An exposed phenylalanine, ringed by arginines and lysines, marked the site on the target, a NUDIX hydrolase from Rhodospirillales. A binder here had two surfaces to satisfy at once: a greasy one and a positively charged one.

Target sequence: MLRPRPVEQSCVVPYRMTETGMEFALITSRNTGRWIVPKGTVEPNMTPAASAAKEALEEAGLLGETGTEPLGEYFYSKFGRVYRVEIYPLLVTRELDDWDEKRFRKREWVGAADALFRITETLVQDAIRLLAETDGHIASPPR

Starting binder sequence: MTPEERREEREARRFLPKNRGLLRAYRALSSEAKHRFIRALGALLSAAGEGDTLDDDSDVEEFLDAATDDRELRRLLRDFVRDWRRRNR

This is the structural model for those sequences.
């Protein structure tokens, strides 16, 4: 006898500032090779932001400063359950050359237009646009 | 329950006997656990042919979590899903 409630998930939009503009790190999914951002189920003893940061490290070999406020959220249904995904910014300060899932995933830095072309999730696209339009300032602590 | 959900359940019930290990573990479940499993399996089978159904590890865990809490059945399903994933992509 379970009452339906969303399964909590979180993801990050990893970004950096370069001399030529903002870039985003994307990774490939494990089976079809689709370009995605790091995402996972929120662990019971973690905040959504901390959980998303852990996924970025494991899936993409990325470390940095994860925002404390989400850029947005979305819902989807699968296998008769509802999922809620909060989207967090990750300002990447360190890339690892070797990480847990390197054997299974590609990691690529791309500009905003290319990221928007490759990412299919509308709400993640909105987060990418927001970061690009504000030069990352939306992810900064309150002024 | 929607007509599509009824169709999905029928498909799952038709499929399940094709895997003796899964069927044996399924039969040991409570009525509520059986229903939950059939719903999840039906949803998976209905999504067959869509490339992103079990595209990433989180998708596999979503299916397992939706389907059952039973440890033996989860183990058997994990093996089944890995084989299914390879054949369907």
């Amino acid at each position: 006898m379970l009452r339906p409630r969303p399964v909590e998930q979180s993801c990050v939009v990893p970004y950096r500032m370069t001399e030529t503009g903002m870039e985003f790190a994307l990774i490939t999914s494990r089976n079809t090779g689709r370009w995605i951002v790091p995402k996972g189920t929120v662990e019971p003893n973690m905040t959504p932001a901390a959980s998303a940061a852990k996924e970025a490290l494991e899936e993409a070999g990325l470390l940095g400063e994860t925002g404390t406020e989400p850029l947005g959220e979305y819902f989807y249904s699968k296998f008769g359950r509802v999922y809620r995904v909060e989207i967090y910014p990750l300002l990447v300060t360190r890339e690892l050359d070797d990480w847990d899932e390197k054997r299974f995933r590609k990691r690529e830095w791309v500009g905003a237009a290319d990221a928007l072309f490759r990412i299919t999730e509308t709400l993640v696209q909105d987060a990418i646009r927001l970061l690009a339009e504000t030069d990352g300032h939306i992810a900064s602590p309150p002024r | 329950m929607t007509p599509e959900e009824r169709r999905e359940e029928r498909e799952a019930r038709r499929f399940l006997p094709k895997n003796r290990g899964l069927l044996r573990a399924y039969r040991a479940l409570s009525s509520e656990a059986k229903h939950r499993f059939i719903r999840a399996l039906g949803a998976l089978l209905s999504a067959a042919g869509e490339g992103d159904t079990l595209d990433d590890d989180s998708d596999v865990e979503e299916f397992l979590d939706a389907a059952t809490d039973d440890r033996e059945l989860r183990r058997l399903l994990r093996d089944f899903v890995r084989d299914w994933r390879r054949r369907n992509r």

The phenylalanine was the target's Phe79. In the starting design, the binder's Ala43 and Leu44 on helix 2 and Phe63 and Ala66 on helix 3 all lay against it. Around it, binder acids faced target bases: Asp55 paired with Arg34, Asp56 with Arg105, Asp57 with Arg30 and Asp59 with Lys78. Nothing described here was made or assayed; the structures are models, and every effect on binding is a prediction. Each design below altered the incumbent, the best design up to that point.

**Design 1: Glu32→Arg/Leu54→Val/Glu62→Asn**

Glu32, on helix 2, had no steady contact with the target. Leu54, in the loop before helix 3, only grazed the target's Asn31 and Phe79. Glu62, on helix 3, did much more: it hydrogen-bonded to Gln9 and Tyr76, formed a salt bridge with Lys39, and lay against Tyr76, Phe79 and Tyr83.

Variant Glu32→Arg/Leu54→Val/Glu62→Asn -> predicted affinity loss. The incumbent stayed. The model gave no trustworthy placement, so new contacts could not be read. Asparagine is neutral and could not keep the salt bridge to Lys39, which may have contributed.

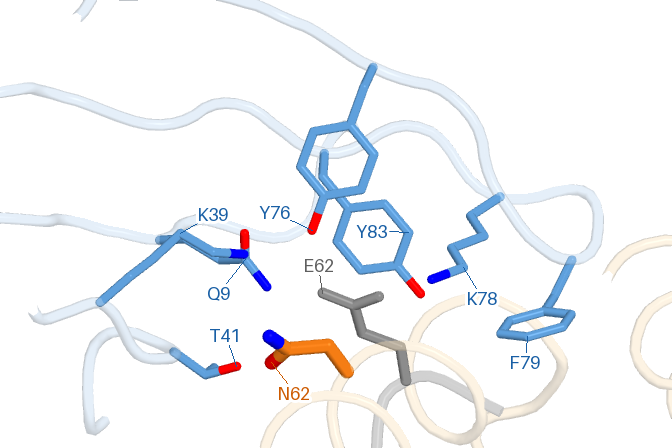
Glu62→Asn laid onto the earlier design's pose, with the old side chain gray, the new one orange and the target's Gln9, Lys39, Thr41, Tyr76, Lys78, Phe79 and Tyr83 blue. Each close-up shows one of several predicted models, with close polar atoms joined by dashes; a bond that most other predictions lack is treated as absent in the text.

**Design 2: Glu32→Arg/Ile38→Val/Glu62→Asn**

Two replacements returned, now joined by Ile38→Val on helix 2. Neither Glu32 nor Ile38 had a steady target contact; Glu62 held the network around the target's Gln9, Lys39 and Tyr76.

The reading for this trio was a probable loss in affinity, and the incumbent was kept. Again the pose was too uncertain to show what the new side chains touched. The lost charge at position 62 remained a possible factor, but no single replacement could be blamed.

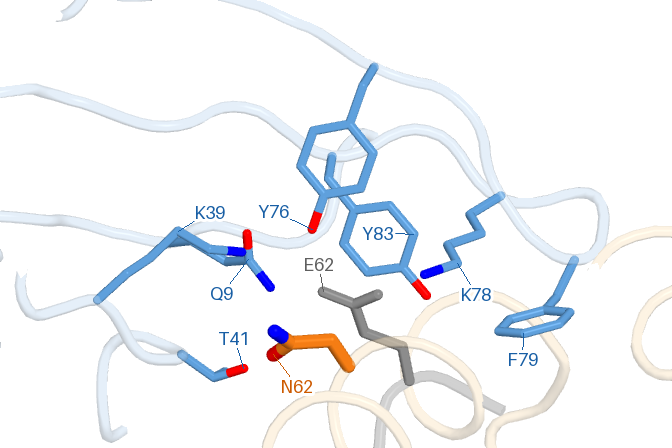
Glu62→Asn laid onto the earlier design's pose, near the target's Gln9, Lys39, Thr41, Tyr76, Lys78, Phe79 and Tyr83.

**Design 3: Asp55→Leu/Asp59→Glu/Ala66→Glu**

Asp55, in the loop, hydrogen-bonded to the target's Ser29 and Thr32 and made a salt bridge with Arg34. Asp59, at the start of helix 3, paired with Lys78. Ala66, further along that helix, lay against Phe79 and Arg81.

What was modeled in this case appeared to impair binding to the target, so the incumbent stood. No dependable new contacts emerged. Leucine can neither pair with Arg34 nor hydrogen-bond through its side chain, a likely cost, though the three changes were not separated.

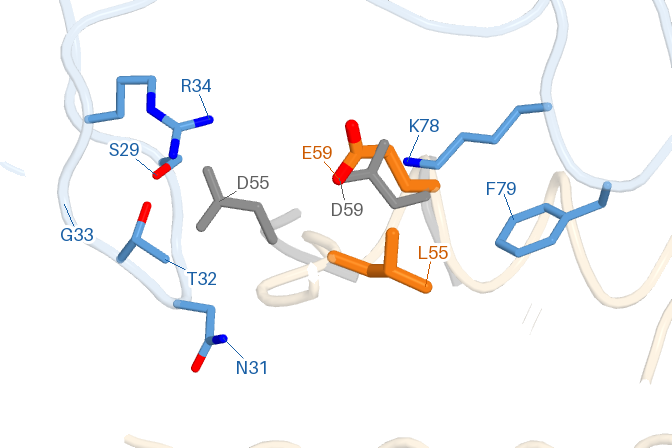
Asp55→Leu and Asp59→Glu laid onto the earlier design's pose, near the target's Ser29, Asn31, Thr32, Gly33, Arg34, Lys78 and Phe79.

**Design 4: Glu62→Asn/Asp70→Ser**

Asp70, in the loop after helix 3, had no steady contact with the target. Glu62 still carried its salt bridge to Lys39 and its hydrogen bonds to Gln9 and Tyr76.

With Glu62→Asn/Asp70→Ser introduced, the predicted affinity of the binder for the target fell, and the incumbent was retained. The new contacts could not be read with confidence. Both replacements removed a negative charge from a binder facing a basic surface, which may have mattered.

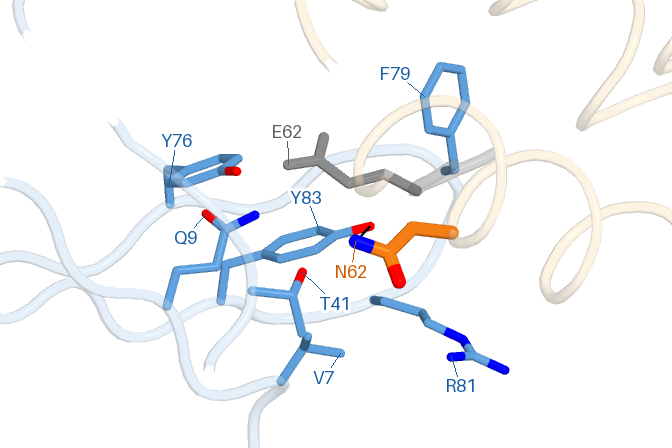
Glu62→Asn, near the target's Val7, Gln9, Thr41, Tyr76, Phe79, Arg81 and Tyr83.

**Design 5: Asp55→His/Glu62→Ser/Ala66→Asp**

Asp55 was bound to the target's Ser29, Thr32 and Arg34, and Glu62 to Gln9, Lys39 and Tyr76. Ala66 was a small nonpolar neighbor of Phe79 and Arg81.

The trio left the predicted hold of the binder on the target looser than the incumbent's, and it was not carried forward. The interface could not be placed reliably. Histidine and serine lack the dependable negative charge that had faced Arg34 and Lys39, a plausible reason for the loss.

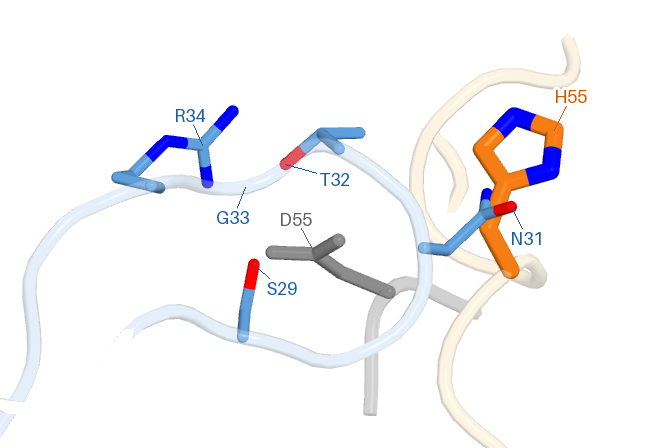
Asp55→His laid onto the earlier design's pose, near the target's Ser29, Asn31, Thr32, Gly33 and Arg34.

**Design 6: Gly42→Ala/Glu62→Asn**

Gly42, on helix 2, had no steady target contact. Glu62 was in its familiar place among the target's Gln9, Lys39, Tyr76, Phe79 and Tyr83.

The Gly42→Ala/Glu62→Asn variant was predicted to bind the target worse, and the incumbent held its place. No firm pose was available to explain this. The missing charge opposite Lys39 was again a candidate, not a demonstrated cause.

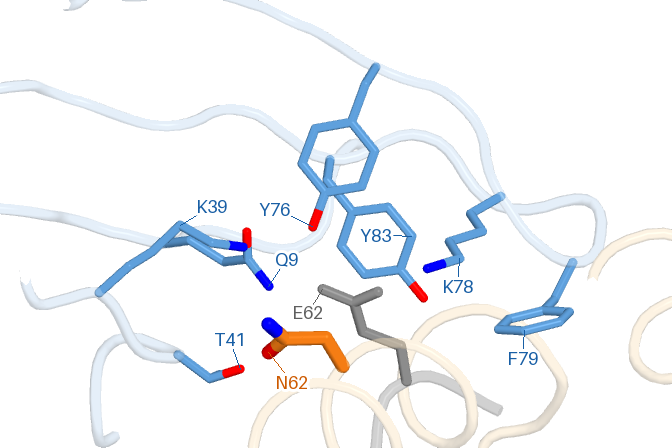
Glu62→Asn laid onto the earlier design's pose, near the target's Gln9, Lys39, Thr41, Tyr76, Lys78, Phe79 and Tyr83.

**Design 7: Asp55→Asn/Asp56→Lys/Ala66→Val**

Asp55 contacted the target's Ser29, Thr32 and Arg34. Its neighbor Asp56 formed a salt bridge with Arg105 and hydrogen-bonded to the backbone of Arg30, despite lying near the like-charged Glu59. Ala66 lay on Phe79 and Arg81.

Variant Asp55→Asn/Asp56→Lys/Ala66→Val -> predicted affinity loss; the incumbent remained. New contacts were not resolved. Lysine would have set a positive charge where Asp56 had faced the target's Arg105, probably an unfavorable exchange.

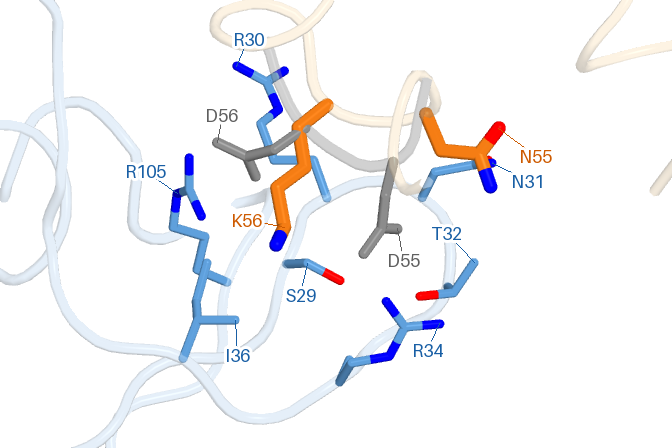
Asp55→Asn and Asp56→Lys laid onto the earlier design's pose, near the target's Ser29, Arg30, Asn31, Thr32, Arg34, Ile36 and Arg105.

**Design 8: Ala40→Arg/Glu62→Asn/Asp69→Tyr**

Ala40, on helix 2, only brushed the target's Phe79, and Asp69, near the end of helix 3, had no steady contact. Glu62 had its hydrogen bonds and its salt bridge to Lys39.

The reading here was a probable gain in affinity, and a large one. This design became the incumbent. The binder shifted on the target. Asn62 kept the hydrogen bonds to Gln9 and Tyr76 while giving up the salt bridge, and Tyr69 settled against Pro4 and Arg81. Arg40 touched nothing steadily. Elsewhere, the binder's Glu32 paired with the target's Arg103, while Ala43 and Leu44 left Phe79. Tyrosine's large aromatic ring may have helped by adding contact, but the replacements were not tested apart.

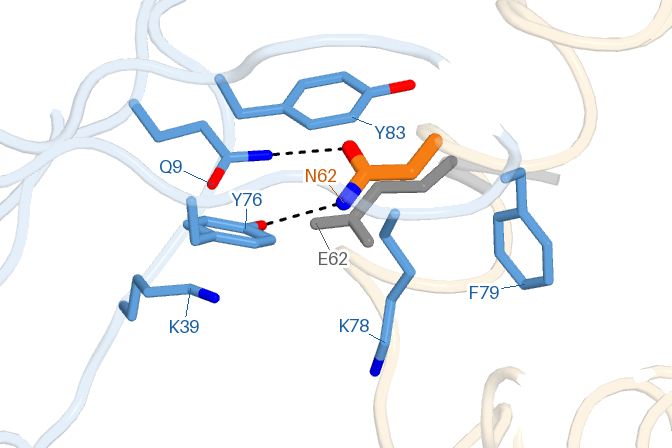
Glu62→Asn, near the target's Gln9, Lys39, Tyr76, Lys78, Phe79 and Tyr83.

**Design 9: His35→Phe/Asp65→Glu/Leu73→Lys**

In the new incumbent, His35 on helix 2 lay against the target's Phe104. Asp65 on helix 3 made a salt bridge with Arg81 and a hydrogen bond to Tyr83, and Leu73 on helix 4 skimmed Phe79.

What was modeled here appeared to impair binding to the target severely, so the incumbent was unchanged. Phe35 and Lys73 had no steady contacts, and Glu65 merely grazed Arg81. Glutamate kept the charge but is longer than aspartate, and that difference in size may have cost the pairing.

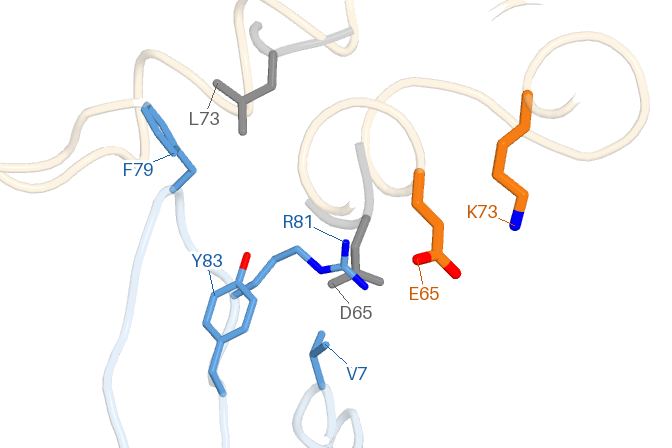
Asp65→Glu and Leu73→Lys, near the target's Val7, Phe79, Arg81 and Tyr83.

**Design 10: Tyr26→Phe/Ile38→Val**

Tyr26, on helix 1, had no steady target contact. Ile38, on helix 2, now lay against the target's Arg30.

With Tyr26→Phe/Ile38→Val introduced, the predicted affinity of the binder for the target rose, and the pair was carried forward. Val38 stayed against Arg30, where His35 now joined it. The binder's Arg39 hydrogen-bonded to the backbone of Arg30, and Leu54 reached Phe79. Valine's smaller size may have let its neighbors sit closer, though the role of Phe26 was not isolated.

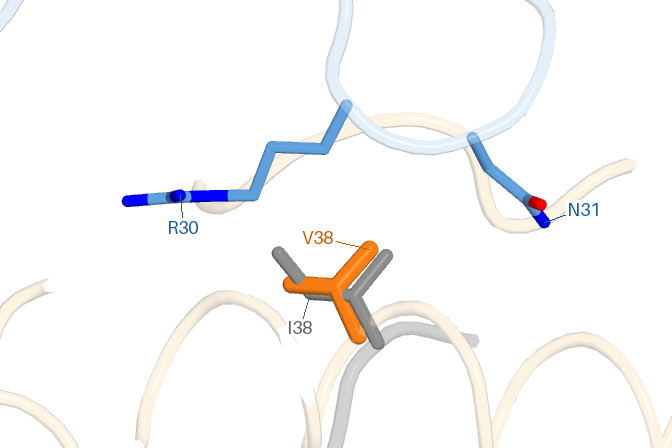
Ile38→Val, near the target's Arg30 and Asn31.

**Design 11: Glu9→Asn/Thr53→Gln/Tyr69→Asp**

Glu9, on helix 1, lay against the target's Leu2. Thr53, in the loop, hydrogen-bonded to Lys78 through its backbone. Tyr69 rested on Arg81, and its replacement restored the aspartate of the starting design.

The trio left the predicted hold on the target much looser than the incumbent's, and it was set aside. No reliable contacts could be assigned. Aspartate lacks the aromatic ring that had covered Arg81, a possible part of the loss.

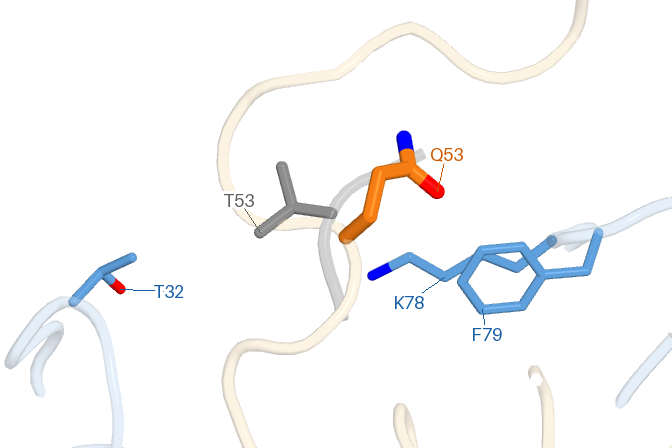
Thr53→Gln, near the target's Thr32, Lys78 and Phe79.

**Design 12: Leu45→Ile/Ala66→Gly/Leu73→His**

All three positions bordered the target's Phe79. Leu45 on helix 2 and Ala66 on helix 3 lay against it, while Leu73 on helix 4 only grazed it.

The Leu45→Ile/Ala66→Gly/Leu73→His variant was predicted to bind the target far worse, and the incumbent stayed. Its pose was not dependable. Glycine has no side chain to offer Phe79, so lost nonpolar contact was a reasonable suspicion.

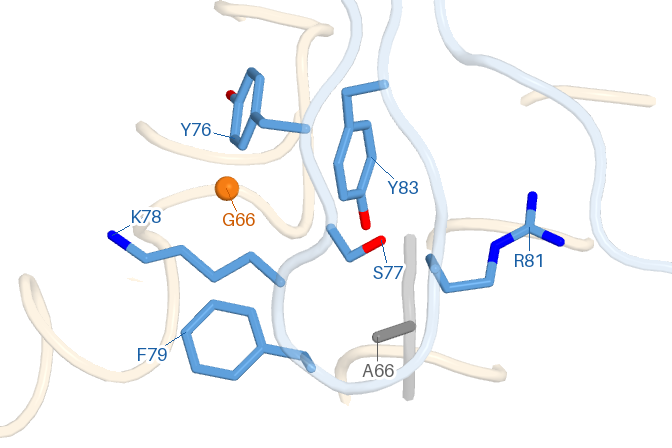
Ala66→Gly laid onto the earlier design's pose, near the target's Tyr76, Ser77, Lys78, Phe79, Arg81 and Tyr83.

**Design 13: Asp59→Gly/Glu61→Leu/Asp65→Pro**

Three acids of helix 3 were replaced. Asp59 paired with the target's Lys78, Glu61 hydrogen-bonded to Thr41, and Asp65 bridged to Arg81 and hydrogen-bonded to Tyr83.

Variant Asp59→Gly/Glu61→Leu/Asp65→Pro -> predicted affinity loss, and a large one. The incumbent was kept. No sound pose was found. None of the new side chains carries a charge, so the salt bridges to Lys78 and Arg81 could not survive, which probably weighed heavily.

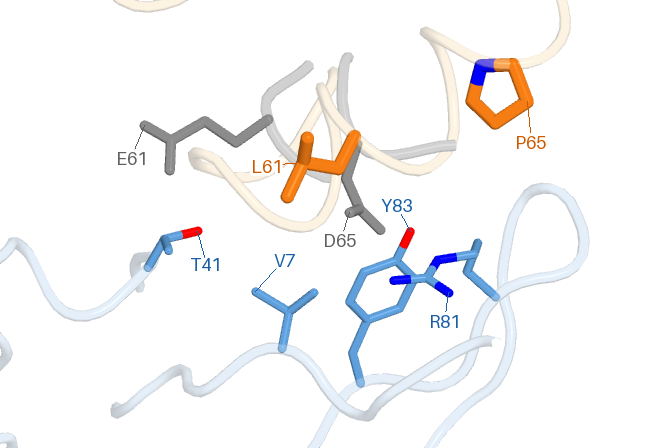
Asp65→Pro and Glu61→Leu laid onto the earlier design's pose, near the target's Val7, Thr41, Arg81 and Tyr83.

**Design 14: Lys18→Tyr/Asn19→Arg/Gly42→Ala**

Lys18 and Asn19, on helix 1, had no steady contact with the target. Gly42, on helix 2, just grazed the target's Asn31.

The reading was a probable gain in affinity, and this design became the incumbent. Yet the replaced positions behaved much as before: Tyr18 and Arg19 touched nothing steadily, and Ala42 still only grazed Asn31. Elsewhere, the binder's Ser31 met Glu101, Arg39 hydrogen-bonded to the backbone of Asn31, and Asp65 met Val7, while Asp57 lost its salt bridge with Arg105. The direct contacts of the new side chains did not explain the gain.

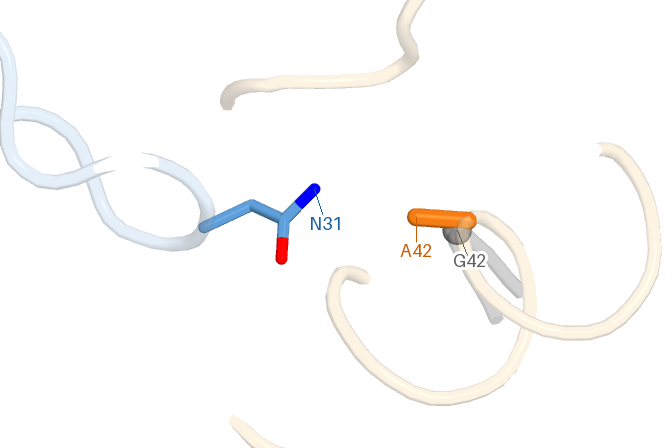
Gly42→Ala, near the target's Asn31.

**Design 15: Glu32→Phe/Asp56→His/Ala66→His**

Glu32 lay against the target's Phe104. Asp56 bridged to Arg105 and touched Ser29, and Ala66 lay on Phe79.

What was modeled here appeared to impair binding to the target severely, so the incumbent stood. Phe32 moved to Arg103. His56 met Lys39 and hydrogen-bonded to Glu59, and His66 stayed on Phe79, adding a hydrogen bond to its backbone. New contacts thus did not ensure a better prediction. The lost salt bridge to Arg105 was a likely cost, since histidine is not reliably charged and never negative.

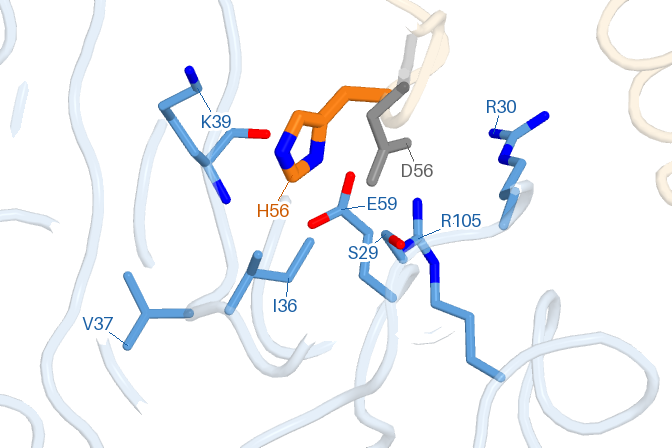
Asp56→His, near the target's Ser29, Arg30, Ile36, Val37, Lys39, Glu59 and Arg105.

**Design 16: His35→Tyr/Glu50→Tyr/Phe63→Tyr**

His35 touched the target's Arg30 and Phe104. Glu50, in the loop after helix 2, and Phe63, on helix 3, both lay against Phe79.

With these three tyrosines introduced, the predicted affinity of the binder for the target fell sharply, and the incumbent was not displaced. Tyr35 kept Phe104 but lost Arg30, Tyr50 lost Phe79, and Tyr63 stayed on Phe79. The binder's Arg39 also lost its hydrogen bond to the backbone of Arg30. Tyrosine's bulk may have suited positions 35 and 50 poorly.

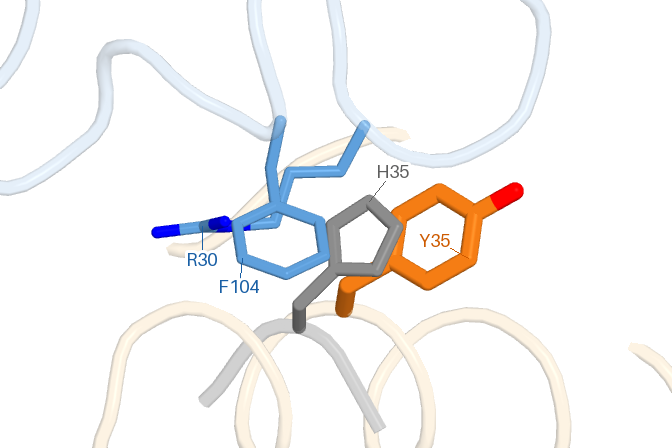
His35→Tyr, near the target's Arg30 and Phe104.

**The best design and what the target wants**

The fourteenth design finished as the overall best, predicted to bind far better than the start. It combined Lys18→Tyr, Asn19→Arg, Tyr26→Phe, Ile38→Val, Ala40→Arg, Gly42→Ala, Glu62→Asn and Asp69→Tyr.

Final binder sequence: MTPEERREEREARRFLPYRRGLLRAFRALSSEAKHRFVRRLAALLSAAGEGDTLDDDSDVENFLDAATYDRELRRLLRDFVRDWRRRNR

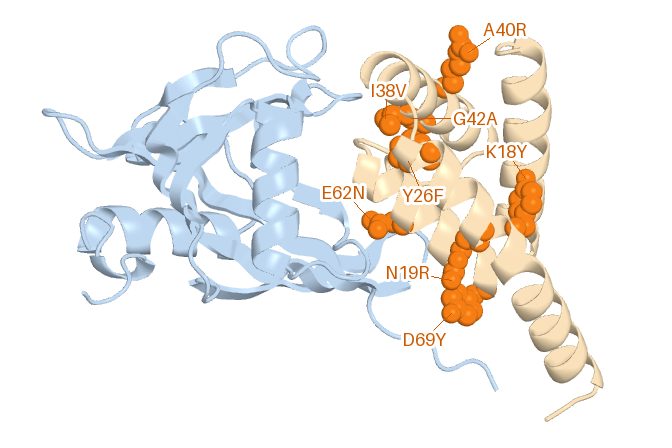
The whole final complex, with the target pale blue, the binder pale orange and the side chains that differ from the start shown as orange spheres.

The predictions favored a binder that answered the target's bases with acids. Asp55 faced Arg34, Asp56 faced Arg105, Asp57 faced Arg30, Asp59 faced Lys78 and Asp65 faced Arg81. Every design that replaced Asp55, Asp56, Asp59 or Asp65 was predicted to do worse, even where glutamate kept the charge at 59 or 65, but always alongside other changes. Asp57 was never tested.

Around Phe79 they favored nonpolar side chains: Leu45, Leu54, Phe63 and a small Ala66. Glutamate, aspartate, valine, glycine and histidine at position 66 all appeared in weaker designs, though never alone. At position 69, a tyrosine near Leu2, Pro4 and Arg81 accompanied the largest gain, and returning to aspartate accompanied a large loss. Near Arg30 and Phe104, His35, Val38 and Arg39 formed a compact patch that bulkier aromatics at 35 did not improve.

Position 62 called for a polar side chain able to reach Gln9 and Tyr76. Asparagine there featured in four weaker designs and one much stronger one, so its value seemed to depend on its companions. Ile38→Val and Gly42→Ala likewise appeared on both sides. The predictions advised against removing acids that face target bases, disturbing the snug fit at Phe79, or judging a replacement by one combination alone.